Mutating a minibinder against a bdelloid OB domain protein

The binder covers a patch of strands and neighbouring loops on a replication protein A OB domain-containing protein from Bdelloidea. Exposed tryptophans, a tyrosine and an isoleucine give this surface its hydrophobic character, with arginines, a lysine and several asparagines around them.

Target sequence, possibly one domain of the full protein: MHSIIDVEGRVLRDFGISTGERNGNIWSRRDIHIDQDGTHLSMTLWNSQARSVDRNMVGLNIKVKNVKVSWYDGARNLITMANSQLSIV

Starting binder, 93 residues: MKKDMSKKELKKEFKNILNELNEKYSPADPKFPDKAQDFIEKQLKKLFKKIGVKSKKVLKEVESIFFNAVINQAISDEAEEAFEEMAKIILSD

Co-folded model of the target and the binder:
Amino acid sequence: MHSIIDVEGRVLRDFGISTGERNGNIWSRRDIHIDQDGTHLSMTLWNSQARSVDRNMVGLNIKVKNVKVSWYDGARNLITMANSQLSIV
Amino acid sequence: MKKDMSKKELKKEFKNILNELNEKYSPADPKFPDKAQDFIEKQLKKLFKKIGVKSKKVLKEVESIFFNAVINQAISDEAEEAFEEMAKIILSD
Repeated sequence: MHSIIDVEGRVLRDFGISTGERNGNIWSRRDIHIDQDGTHLSMTLWNSQARSVDRNMVGLNIKVKNVKVSWYDGARNLITMANSQLSIV
Repeated sequence: MKKDMSKKELKKEFKNILNELNEKYSPADPKFPDKAQDFIEKQLKKLFKKIGVKSKKVLKEVESIFFNAVINQAISDEAEEAFEEMAKIILSD
């Protein structure tokens, strides 16, 4: 079961946009680390959200609505969904 | 094989495939796009054999729609729209 939350924090790391294609299907992925009041959170951005900020995101304060909490490799990760909304605040 | 598959029955099959995909794989996995694509291709080929649809063009088109919905992390209404389009393509073939 996945929790859906809103998150706001300062971007600490931006791993850059990774792209791929297979059989004509194109995708974009961007991993970032954010600090929310001293808590370090990992977030994966997909497609339009990955491309929504066309520069390195380190130092930006962002708010992301409707982010899914998912488990991977023993840790919680935040994942953007189709209805997620990312804004610079 | 002749199958009287309704749009509703096809969408149920797609939902079952999506549910199994979400149980097996995490979008946080760096390899998620490849794993998701492999799974979708396998499951849709299996479904197409079950319902007697042989068109490779239709299969590729449906795979693309499904993959894009999955990679975008579509939920509720977005997933239903994708399933509706996929079902229409299959039934009009």

The binder's loop from Ser26 to Pro30 lies along target Arg29 and Tyr72. Its second and third helices meet target Arg22, Asn25, Trp27 and Trp46, and the loop after them reaches target Lys68 and the stretch from Ile79 to Ala82. Each round mutates the best design so far, called the template, and is compared with it. All structures and binding effects here are computed and would need experiments to confirm them.

Round 1 is A28L, which according to the prediction makes the binder worse at holding the target. In the binder's loop, Ala28 touches target Tyr72 and Asn77 and makes a backbone hydrogen bond to Arg29. Leucine keeps these and also reaches target Ile79, but its neighbours suffer: binder Ser26 loses its hydrogen bond to target Ser70, Asp29 its hydrogen bond to Tyr72, and Pro30 its contact with that ring. The larger side chain probably displaces a closely fitted loop. The template stays.

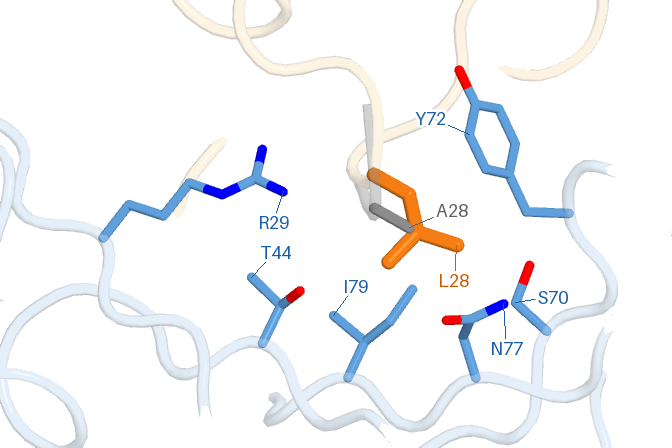
A28L beside target Arg29, Tyr72, Asn77 and Ile79, with the old side chain in gray, the new one in orange and target residues in blue. These views use one predicted model apiece and draw its polar contacts as dashes; the text follows the consensus of the predictions, so the two can differ.

Round 2 tries P27R with Q73I, and binding drops sharply, per the model. Arginine keeps the loop proline's contacts with target Arg29 and Ile79 and adds a backbone hydrogen bond to Trp46, but brings positive charge close to Lys68. Binder Gln73 touches target Trp46, Ile79, Thr80 and Met81, hydrogen bonds to Lys68 and pairs its backbone with Ala82, whereas isoleucine only grazes Ala82. Binder Phe32 and Ile71 also leave target Trp46 and Trp27, respectively. Repulsion and the lost network are both plausible causes, and neither mutation is kept.

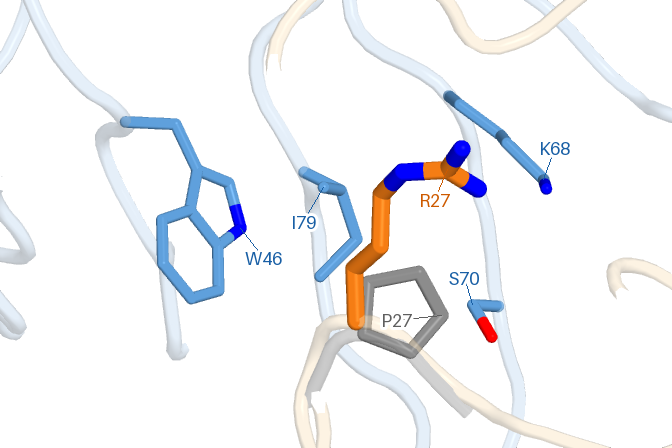
P27R with target Trp46, Lys68, Ser70 and Ile79.

In round 3, the D38L and N72M variant loses predicted affinity. On the second helix, leucine trades the salt bridge between Asp38 and target Arg22 for plain contact. On the third, methionine keeps the backbone pairing with target Ala82 but only rests against Asn47, to which Asn72 had hydrogen bonded. Some contacts with target Trp27 and Trp46 slip too. Both mutations offer nonpolar groups to polar partners, so either could be responsible. Both are dropped.

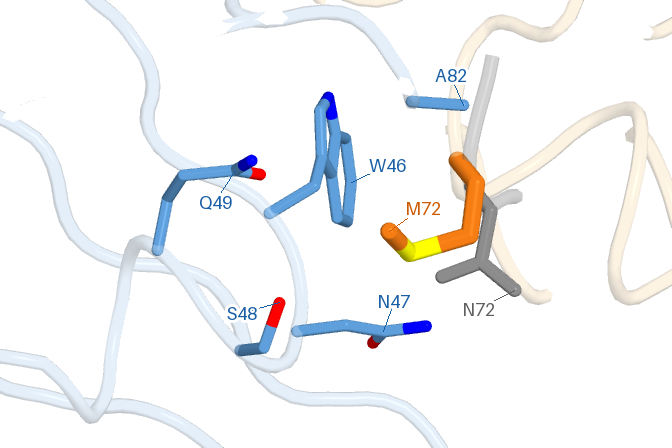
N72M with target Trp46, Asn47 and Ala82.

Round 4 makes Q73N, and modelled binding stays about where it was. The shorter amide still hydrogen bonds to target Lys68 and touches Met81, though it gives up Trp46, Ile79, Thr80 and the backbone pairing with Ala82. This suggests that the interaction with Lys68 matters more than glutamine's full reach. The template keeps Gln73.

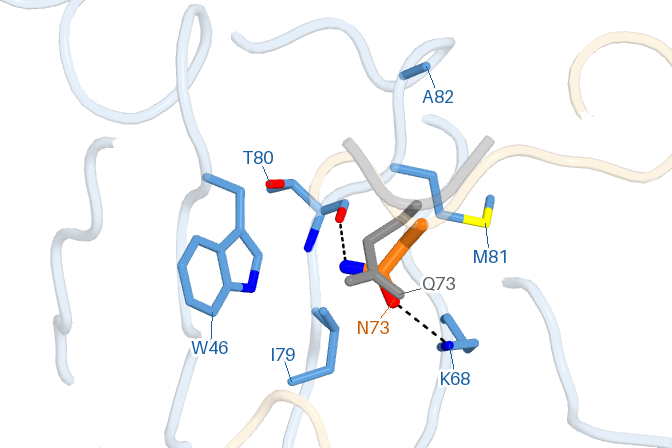
Q73N with target Trp46, Lys68, Met81 and Ala82.

In round 5, the Q37F change seems to help predicted binding. Gln37, on the second helix, touches target Arg22 and hydrogen bonds to Asn25. Phenylalanine lies against Arg22 and Asn23, while binder Asn68 picks up a hydrogen bond to Asn25. Binder Glu41 loses its salt bridge to target Arg22 and its hydrogen bond to Asn23. An aromatic face suits the flat guanidinium and amide groups of these residues, which may outweigh the polar losses. Q37F enters the template.

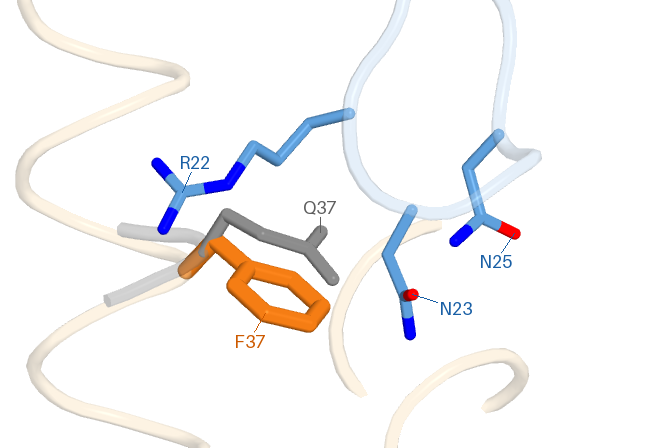
Q37F with target Arg22, Asn23 and Asn25.

Round 6 alters the binder by I71M, and its computed grip is essentially unchanged. In the current template, Ile71 of the third helix touches target Trp46. The longer, flexible methionine reaches Trp27 as well, but binder Asn68 loses its hydrogen bond to target Asn25. Either hydrophobic side chain appears to serve here, and Ile71 stays.

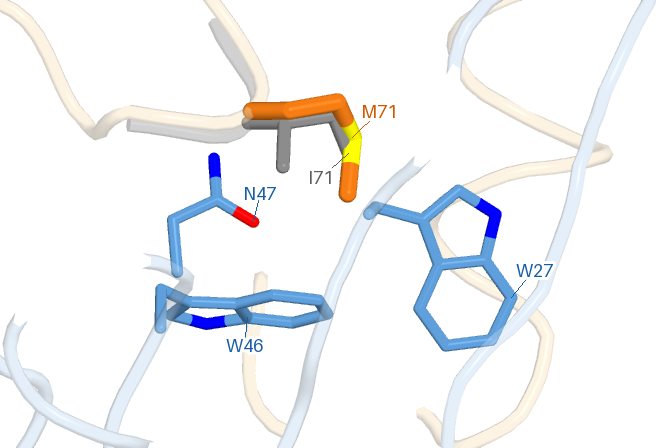
I71M with target Trp27, Trp46 and Asn47.

Round 7 is D29K, which according to the prediction weakens the binder's hold. Lysine keeps the backbone hydrogen bond to target Arg29 and still touches Tyr72, but loses the aspartate's hydrogen bond to that tyrosine. In the same loop, Pro27 loses its backbone bond to target Arg29 and Pro30 leaves Tyr72. A carboxylate is a good acceptor for a tyrosine hydroxyl and probably helps seat the loop. Asp29 is retained.

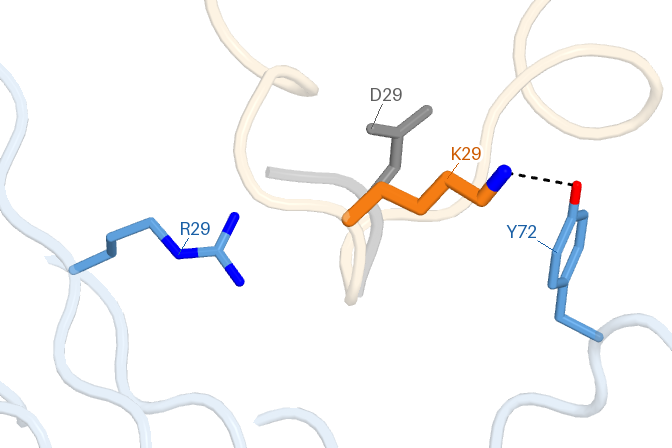
D29K with target Arg29 and Tyr72.

Round 8 tries P27I with D38Q, and modelled binding falls a long way. Isoleucine keeps the proline's contacts and adds target Trp46, yet the loop's hydrogen bonds to target Ser70 and Tyr72 disappear, as they did with A28L. Neutral Gln38 touches target Arg22 but cannot form a salt bridge. Loop crowding and the missing charge may both contribute, and the template takes neither mutation.

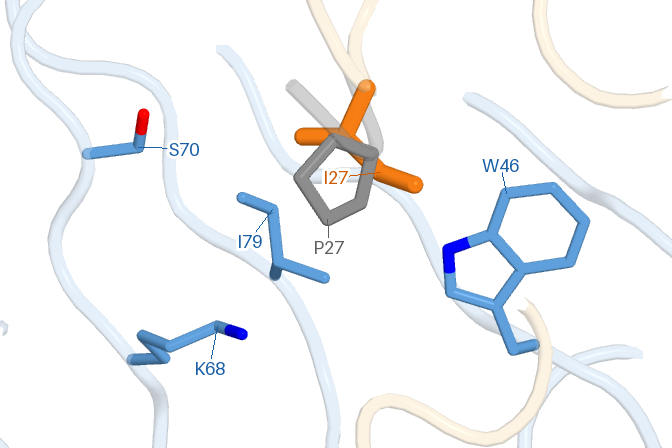
P27I with target Trp46, Lys68, Ser70 and Ile79.

In round 9, the N22D and S92N variant gains predicted affinity. Binder position 22, on the first helix, only brushes target His2 before and after. Position 92, on the fourth helix, has no lasting contact in either form. Elsewhere, binder Glu78 comes away from target Ala82. The contacts do not explain the gain, and neither mutation can be credited alone. Both join Phe37 in the template.

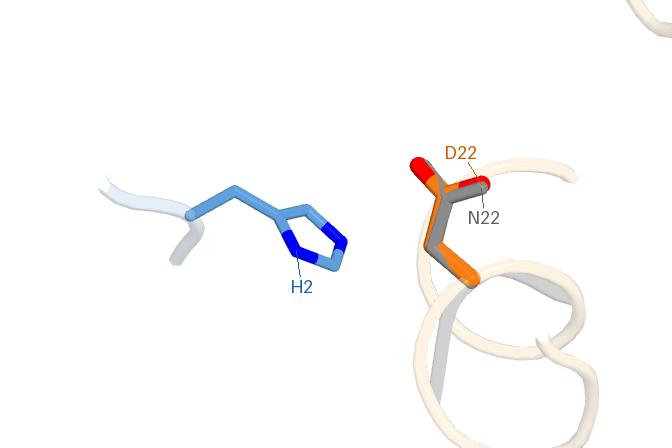
N22D with target His2.

Round 10 makes Q73K, and computed binding goes down steeply. The glutamine's whole network, from target Trp46 and Lys68 to Ala82, vanishes, and lysine finds no stable partner. Binder Phe32 and Ile71 also lose target Trp46, and Ile75 loses Asn83. Since asparagine was tolerated here, a likely cause is that lysine cannot accept a hydrogen bond from target Lys68 and repels it instead. Gln73 stays.

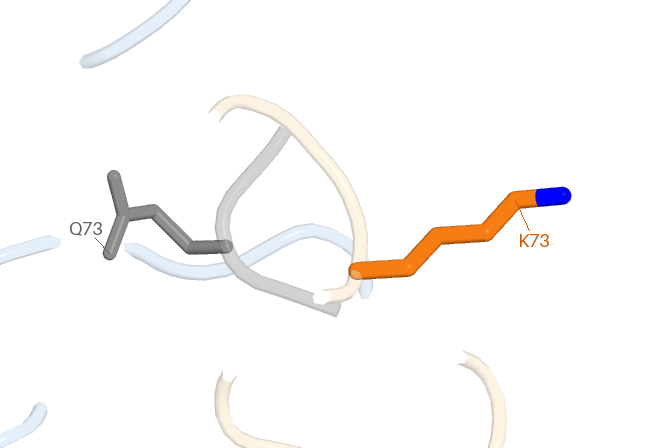
Q73K, with the old binder laid onto the new pose and no target residue close enough to be drawn.

In round 11, the F37L change seems to hurt predicted binding. Leucine still touches target Arg22 but not Asn23, and binder Phe67 loses its own contact with Arg22. With both glutamine and leucine trailing phenylalanine, the broad ring appears to offer something that hydrophobicity alone does not. Phe37 remains.

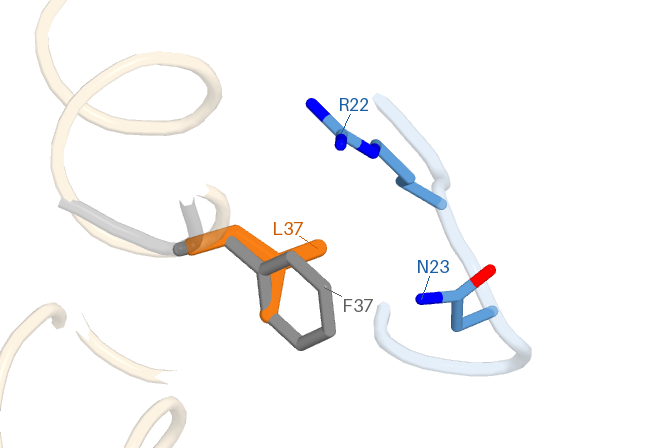
F37L with target Arg22 and Asn23.

Round 12 alters the binder by P27A, leaving its modelled grip much as it was. Like proline in this template, alanine touches target Trp46 and Ile79, while its backbone hydrogen bond goes to Trp46 in place of Arg29. A small side chain seems sufficient, even without proline's rigidity. The template is unchanged.

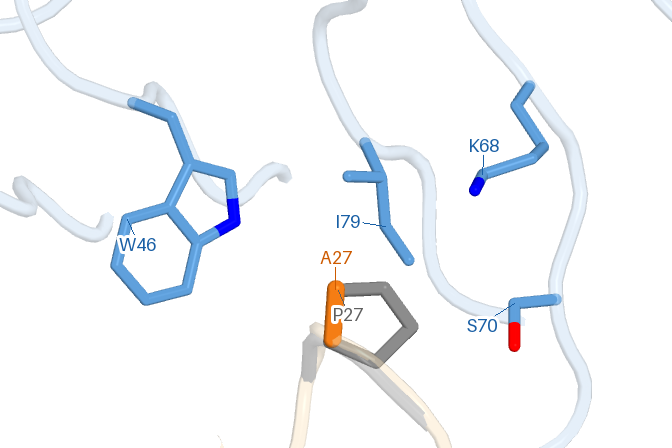
P27A with target Trp46, Lys68, Ser70 and Ile79.

Round 13 is D38E, and according to the prediction the binder holds the target less well. Glutamate keeps the salt bridge to target Arg22, so the contacts offer no explanation. Its extra methylene may worsen the geometry or cost more flexibility on binding. Charge alone is apparently not enough, and Asp38 stays.

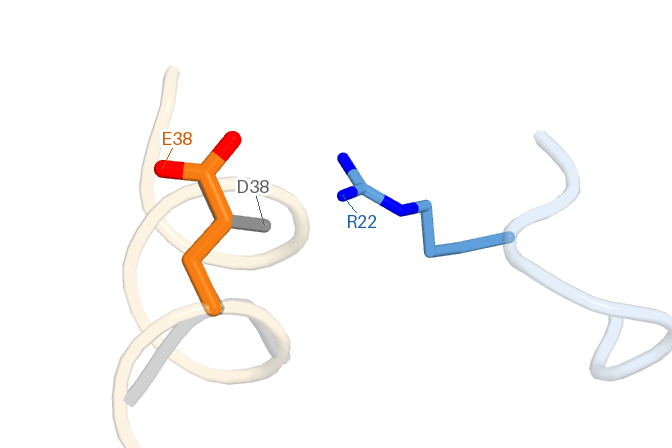
D38E with target Arg22.

Round 14 tries F37Q with F67W, and binding drops heavily, per the model. Gln37 touches target Arg22 but not Asn23, and binder Glu41 regains its bonds to both. On the third helix, tryptophan keeps the contacts of Phe67 with target Asn25 and Trp27 but loses Arg22, so neither position now presents a ring to that arginine. Round 5 suggests that reverting position 37 accounts for some of the loss, while the share of F67W is unknown. Both phenylalanines are kept.

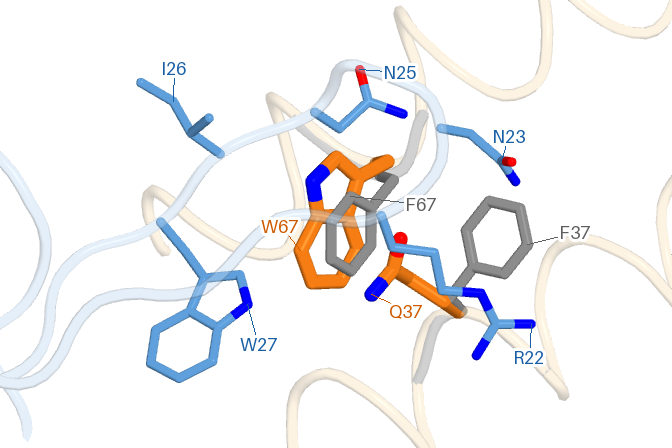
F67W and F37Q with target Arg22, Asn23, Asn25 and Trp27.

In round 15, the P27A and L91I variant roughly keeps its predicted affinity. Alanine again touches target Trp46 and Ile79, this time preserving the backbone hydrogen bond to Arg29. Position 91, on the fourth helix, has no persistent target contact with either side chain. The result agrees with round 12, and neither mutation is adopted.

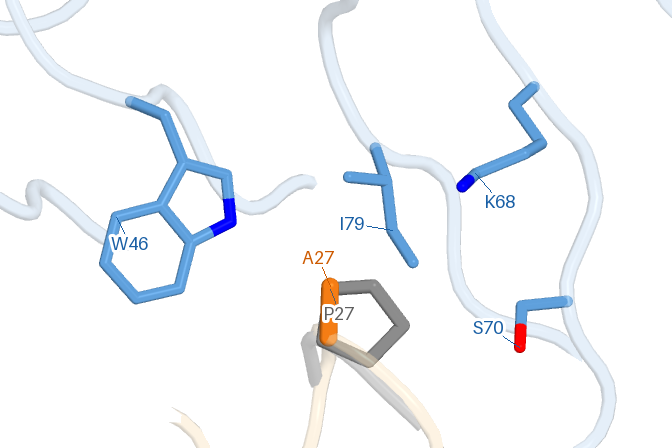
P27A with target Trp46, Lys68, Ser70 and Ile79.

Round 16 makes E63T, and computed binding stays more or less put. Glu63, on the third helix, only skims target Asn23, and the shorter threonine makes no regular contact. The position seems peripheral, and the template stands.

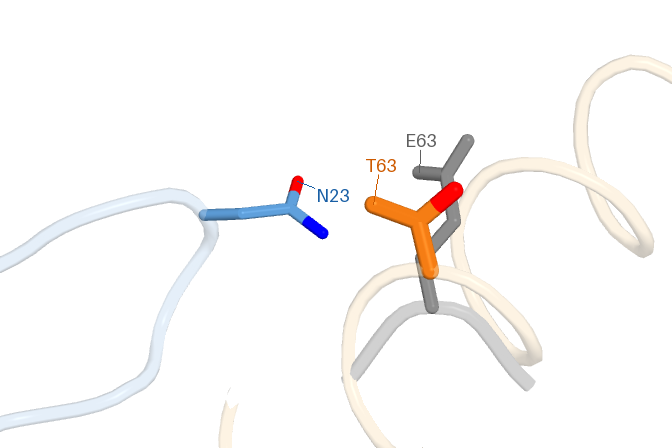
E63T with target Asn23.

The best design overall is the round 9 template, carrying N22D, Q37F and S92N. It is predicted to bind far better than the starting binder, with an interface modelled at high confidence.

Final binder: MKKDMSKKELKKEFKNILNELDEKYSPADPKFPDKAFDFIEKQLKKLFKKIGVKSKKVLKEVESIFFNAVINQAISDEAEEAFEEMAKIILND

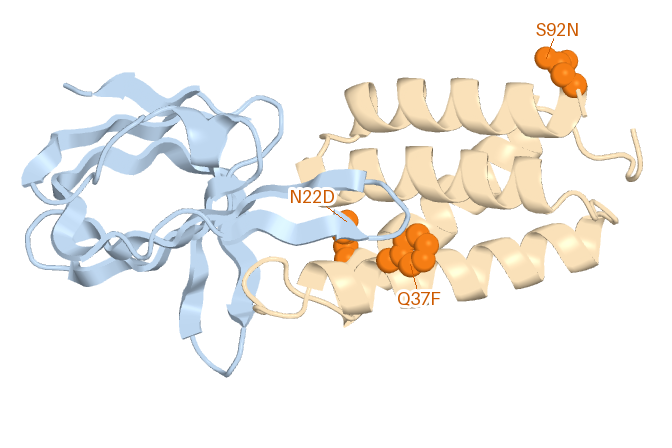
The whole final complex, with the target in pale blue, the binder in pale orange and side chains that differ from the start as orange spheres.

Around target Arg22, the predictions favor aromatic rings together with short acidic side chains. Binder Phe37 does better than glutamine or leucine, and Asp38 better than glutamate. In the final model, Phe67 also touches this arginine and Asp34 forms a salt bridge with it. Target Trp27 and Trp46 are covered by hydrophobic binder residues Phe32, Pro33, Phe67 and Ile71, of which only position 71 was varied alone, with methionine doing about as well.

Along target Arg29 and Tyr72, the predictions favor a compact loop, with proline or alanine at binder position 27, alanine at 28 and aspartate at 29. Facing target Lys68, they favor a neutral amide at binder position 73, either glutamine or asparagine. They also favor keeping Asp22 and Asn92 together, for reasons the contacts leave open. They weigh against bulk in the 26 to 30 loop, lysine at 29 and positive charge near target Lys68, and they suggest caution in replacing polar partners such as binder Asp38 and Asn72 with hydrophobic residues.